# Side-chain edits in a minibinder against a GH84 domain-containing protein

Target, a GH84 domain-containing protein from Protostomia: MYSVEEAEHLTGLIEAAESNNVSLVYAISPGIDLTYSSAKDVALLKKKLEQVATFGCKSFAILFDDIEIDMCEADKGVFQSFADAQVSVTNEVYQHLKEPAKFFFCPTEYCATRAIPDVATSGYLNTIGSRLLPGIDIMWTGPKVISKKITIKSIQEITEVLRRPPLIWDNMSGY

Starting binder, 78 residues: MLDLEELRKKAKEYLGDDFEIDLLIDLGRKRATILVKKKYEDGKIQIAKAFPVKLEDNDISIDKEAVDEGLFDLFKER

In the starting model, binder strand 1 pairs with the target backbone at S23, V25 and A27, and binder strand 3 pairs with it at I168 and D170. Binder side chains between these strands meet target W169, while helix 1 lies by target N20. Every structure and binding outcome here comes from prediction, with no experimental measurement. Each variant is compared with the parent sequence, the best design up to that point.

## 1. Q46→E

Q46→E, in binder strand 3, is predicted to be helpful. Both residues pack against target L167 and form a backbone hydrogen bond with I168, so local contacts do not explain the gain. Elsewhere, binder T33 reaches target W169, while binder L23 and L27 lose some packing. This variant becomes the parent sequence.

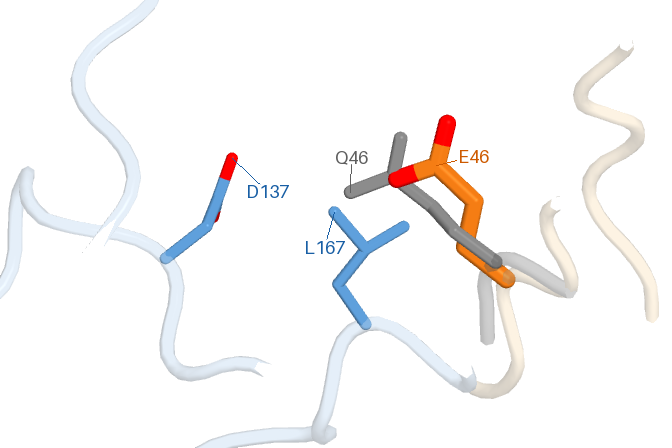
Q46→E near target D137 and L167, with the old side chain in gray, the new one in orange and target residues in blue. In every panel, a dashed line is a polar contact in that particular model; a bond that most other predictions lack is treated as absent in the text.

## 2. I34→V

The prediction for I34→V, in binder strand 2, is harmless, with essentially no change. Neither side chain makes steady contact with the target, which may be why removing a methyl group matters little. The parent sequence keeps I34.

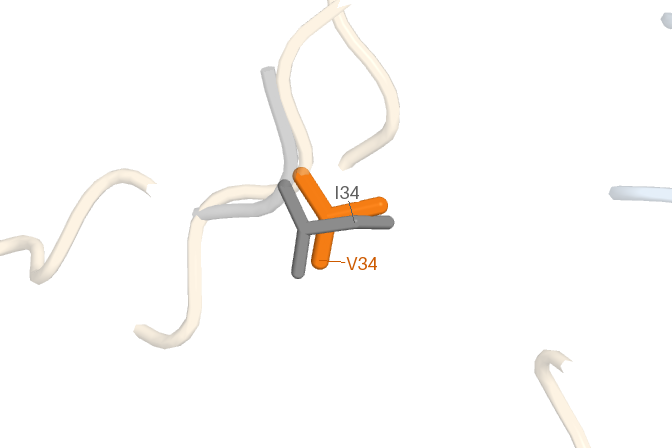
I34→V, with no target residue near enough to draw.

## 3. A50→K and P52→L

Together, these strand 3 edits are predicted to be harmful. Binder A50 packs against target W169 and makes backbone hydrogen bonds with D170 and M172. Lysine keeps the packing and hydrogen-bonds to target N171, but loses those backbone bonds. Position 52 has no steady target contact either way, although replacing proline could alter the strand's shape. Either edit may be responsible, and neither is kept.

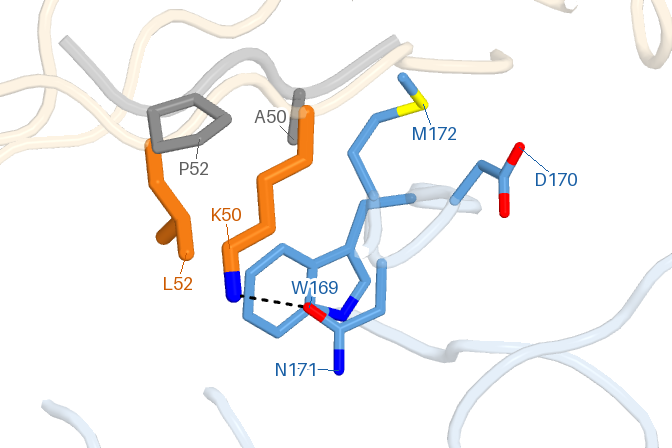
A50→K and P52→L beside target W169, D170, N171 and M172.

## 4. L4→R and D22→K

This pair is predicted to be very harmful, and the binder can no longer be placed reliably on the target. In the parent sequence, L4 of helix 1 packs against target V22, while D22 of strand 1 touches target V25 and forms a salt bridge with K102. Lysine at 22 would turn that attraction into repulsion, a plausible cause, though the arginine may also contribute. Both edits are discarded.

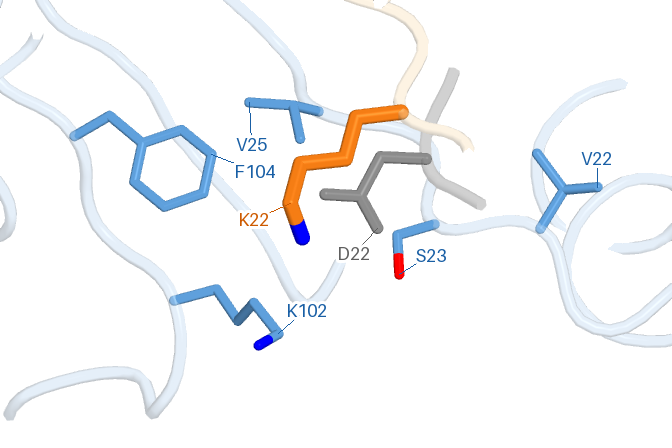
D22→K with target V22, S23, V25, K102 and F104.

## 5. L24→V

Shortening L24 to valine in binder strand 1 is predicted to be harmless, leaving the design about level. Valine gives up target A27 but still packs against V25 and W169, suggesting that a smaller aliphatic group suffices here. With nothing gained, L24 stays.

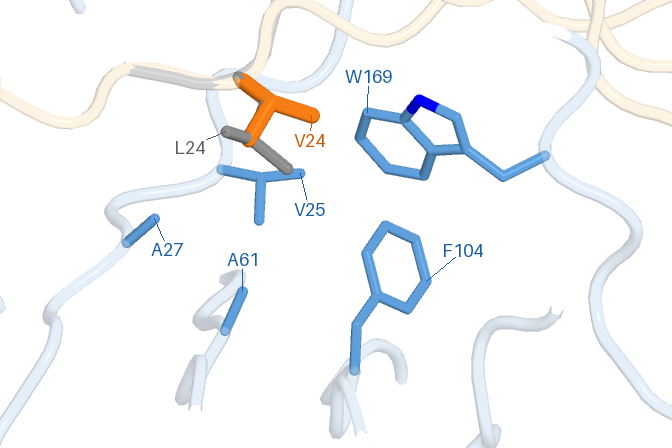
L24→V among target V25, A27, A61, F104 and W169.

## 6. R8→F and I60→V

The combination is predicted to be helpful. In binder helix 1, R8 hydrogen-bonds to the backbone of target N20 and N21 and packs against N21. Phenylalanine retains only the packing, so those bonds appear dispensable. Position 60, in strand 5, has no steady target contact before or after. The benefit cannot be assigned to one edit, and both enter the parent sequence.

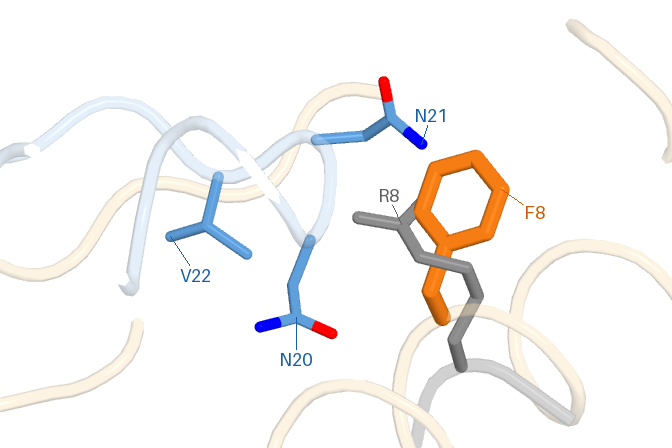
R8→F next to target N20, N21 and V22.

## 7. K37→N

A very harmful effect is predicted for K37→N in binder strand 2. The edit removes a positive charge near target K102, which might seem favorable, and leaves an asparagine that only grazes target L167. However, binder E46 and A48 lose backbone hydrogen bonds to target I168 and D170, respectively, and binder K49 leaves target M172. The long lysine may indirectly support the pairing of strand 3. It is retained.

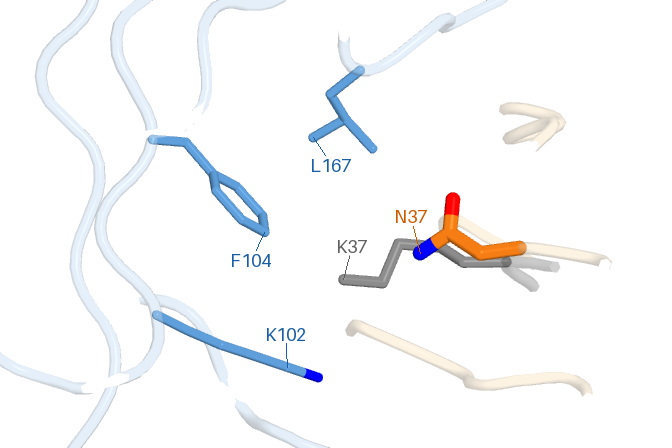
K37→N near target K102, F104 and L167.

## 8. F8→L

F8→L is predicted to be harmful. Packing from this helix 1 position moves from target N21 to N20, and binder N58 loses contact with target L13. A flat aromatic ring may fit against N21 better than a branched chain does. The parent sequence keeps F8.

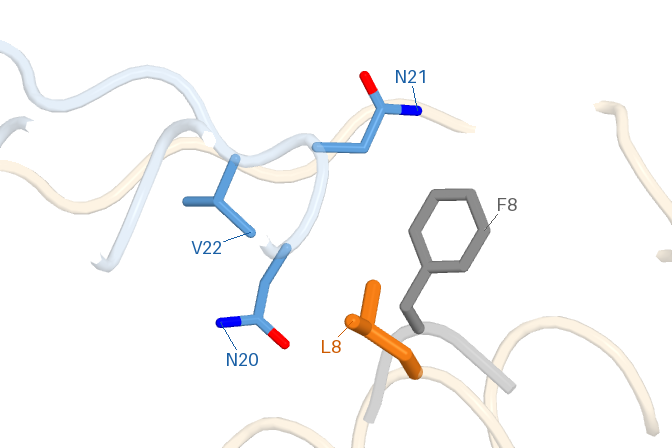
F8→L beside target N20, N21 and V22.

## 9. D22→E and L23→N

These adjacent strand 1 edits are predicted to be very harmful, and the binder shifts on the target. E22 keeps the salt bridge to target K102, but trades packing on V25 for a backbone bond to S23. Binder N23 touches target V25 without the backbone bonds that L23 makes to S23 and V25. Binder E20 also loses its bridge to K102. Disrupted strand pairing is a likely cause, and neither edit is carried forward.

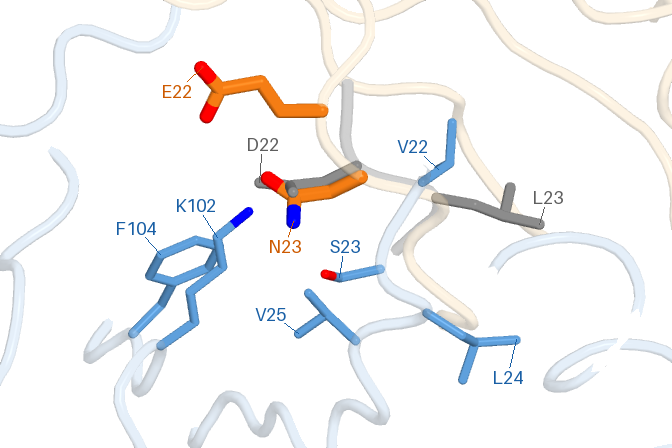
D22→E and L23→N along target V22, S23, L24 and V25, near K102 and F104.

## 10. D26→L and A50→N

The predicted result of this pair is very harmful. In strand 1, leucine keeps contact with target A27 and adds I28, but cannot make the hydrogen bond from binder D26 to target S29. In strand 3, N50 contacts target D170 but loses W169 and the original backbone pairing. Binder L24, T33 and L35 also leave W169. Either site could account for the decline, and both edits are dropped.

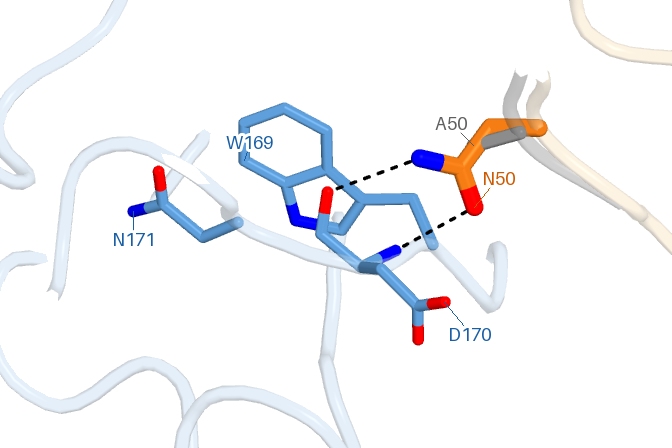
A50→N by target W169, D170 and N171.

## 11. L24→Y and R29→Y

Introducing both tyrosines is predicted to be very harmful. Binder Y24 keeps the leucine's contacts and also reaches target A61 and L63. In the loop after strand 1, Y29 hydrogen-bonds to target D66 but lacks the arginine's salt bridge to D65 and hydrogen bond to S29. Crowding at 24, lost charge pairing at 29, or both may outweigh the added packing. The parent sequence is unchanged.

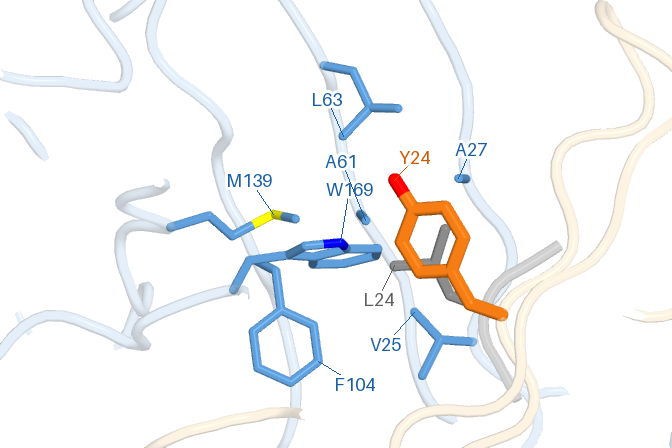
L24→Y with target V25, A27, A61, L63, F104 and W169.

## 12. L35→Y

L35→Y, in binder strand 2, is predicted to be harmful. Tyrosine packs against target W169, as leucine does, and adds a hydrogen bond to it. Yet binder L24, T33 and A50 all lose contact with W169, suggesting that the larger ring disturbs the cluster around the tryptophan. L35 is kept.

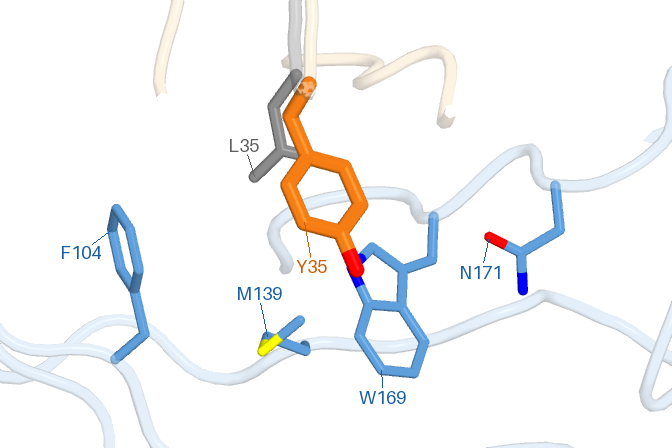
L35→Y near target F104, M139, W169 and N171.

## 13. I25→Y and E46→L

Made together, these edits are predicted to be harmful. Binder Y25 preserves the strand 1 backbone bonds and extends its packing from target L24 to L10 and L13. Binder L46 removes a negative charge near target D137 and stays bonded to I168, but packs against P165 instead of L167. Neighboring binder I45 loses target I155. The contacts do not single out a cause, and neither edit is adopted.

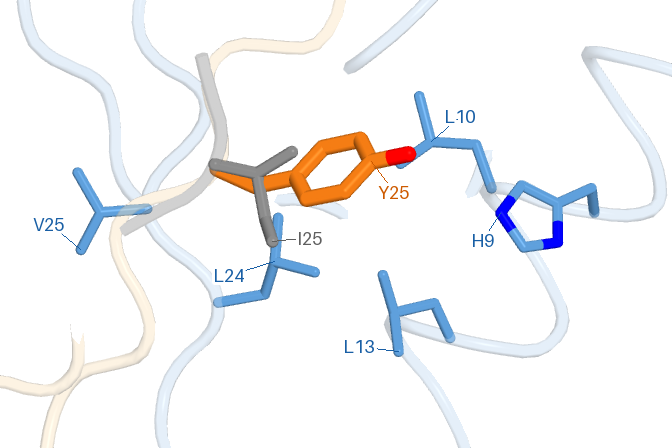
I25→Y beside target H9, L10, L13, L24 and V25.

## 14. K49→L

Replacing K49 with leucine in binder strand 3 is predicted to be harmful. Packing against target D170 and M172 persists, but the salt bridge to D170 disappears, and binder E69 leaves M172. Lysine probably suits this spot because it offers both a nonpolar stem and a complementary charge. It remains in the parent sequence.

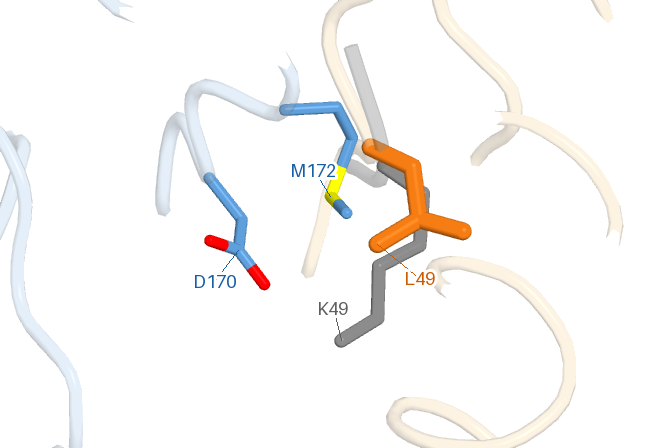
K49→L against target D170 and M172.

## 15. I21→A and L35→I

This variant is predicted to be very harmful, although both positions keep their partners. Binder A21 still touches target V22 and bonds to the S23 backbone, and binder I35 still meets target W169. Elsewhere, binder L4, F8 and E20 lose their contacts with target N20, N21 and K102, respectively, while binder L2 settles against target L13, A16 and A17. Altered packing within the binder may reposition helix 1. Both edits are discarded.

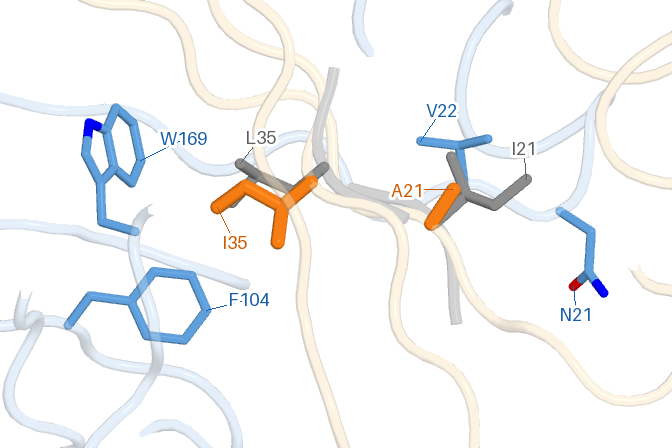
I21→A and L35→I with target N21, V22, F104 and W169.

## 16. Y40→I and A66→I

The two isoleucines are predicted to be helpful. Position 40, in binder strand 2, makes no steady target contact in either form, though adjacent binder E41 now packs against target I152. In helix 2, A66 only brushes target M172, and I66 lightly touches both M172 and G174. These small changes do not reveal which edit matters. Both are carried forward.

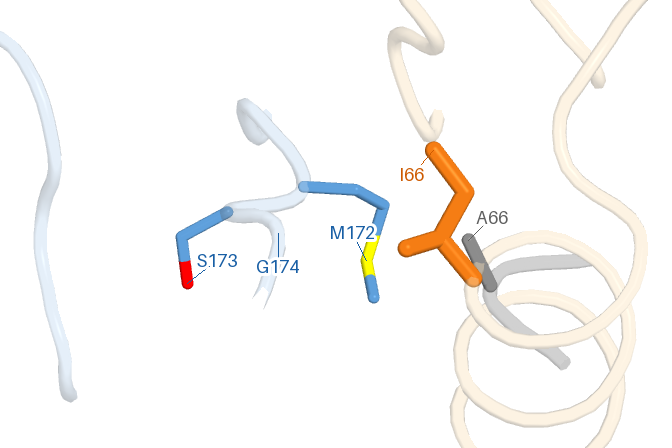
A66→I near target M172, S173 and G174.

## Final design and target preferences

The best design is variant 16, which carries R8→F, Y40→I, Q46→E, I60→V and A66→I. It is predicted to be a large improvement on the start, with a confidently modelled interface.

Final binder: MLDLEELFKKAKEYLGDDFEIDLLIDLGRKRATILVKKKIEDGKIEIAKAFPVKLEDNDVSIDKEIVDEGLFDLFKER

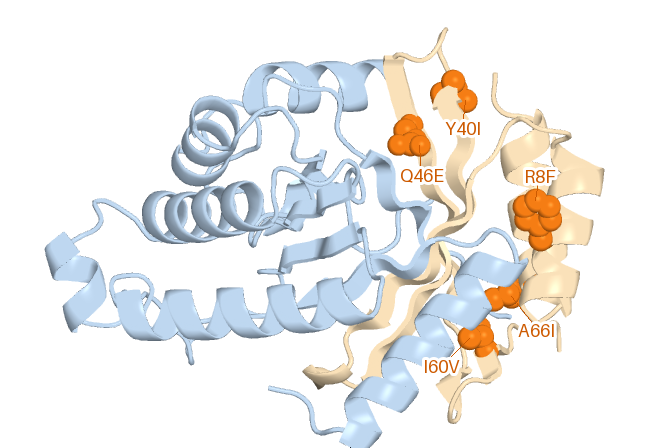
The final complex, with the target in pale blue, the binder in pale orange and side chains that differ from the start as orange spheres.

The predictions favor a binder that keeps both stretches of backbone pairing: positions 21, 23 and 25 with target S23, V25 and A27, and positions 46, 48 and 50 with target I168, D170 and M172. Around target W169, they favor compact nonpolar side chains, namely leucine or valine at binder position 24, leucine at 35 and alanine at 50. Phenylalanine is preferred to leucine at 8, against target N21, and glutamate to glutamine at 46, beside target L167.

Among polar contacts, the predictions favor binder K49 opposite target D170. They are also consistent with keeping binder E20 and D22 by target K102, D26 by target S29, and R29 by target D65 and D66, although none of these is tested alone. Binder K37 is favored over asparagine despite the nearby target K102.

The changes to avoid are those that loosen strand pairing, remove a salt bridge or put bulky or polar groups into the W169 cluster. In these models, an extra local contact often comes with losses elsewhere.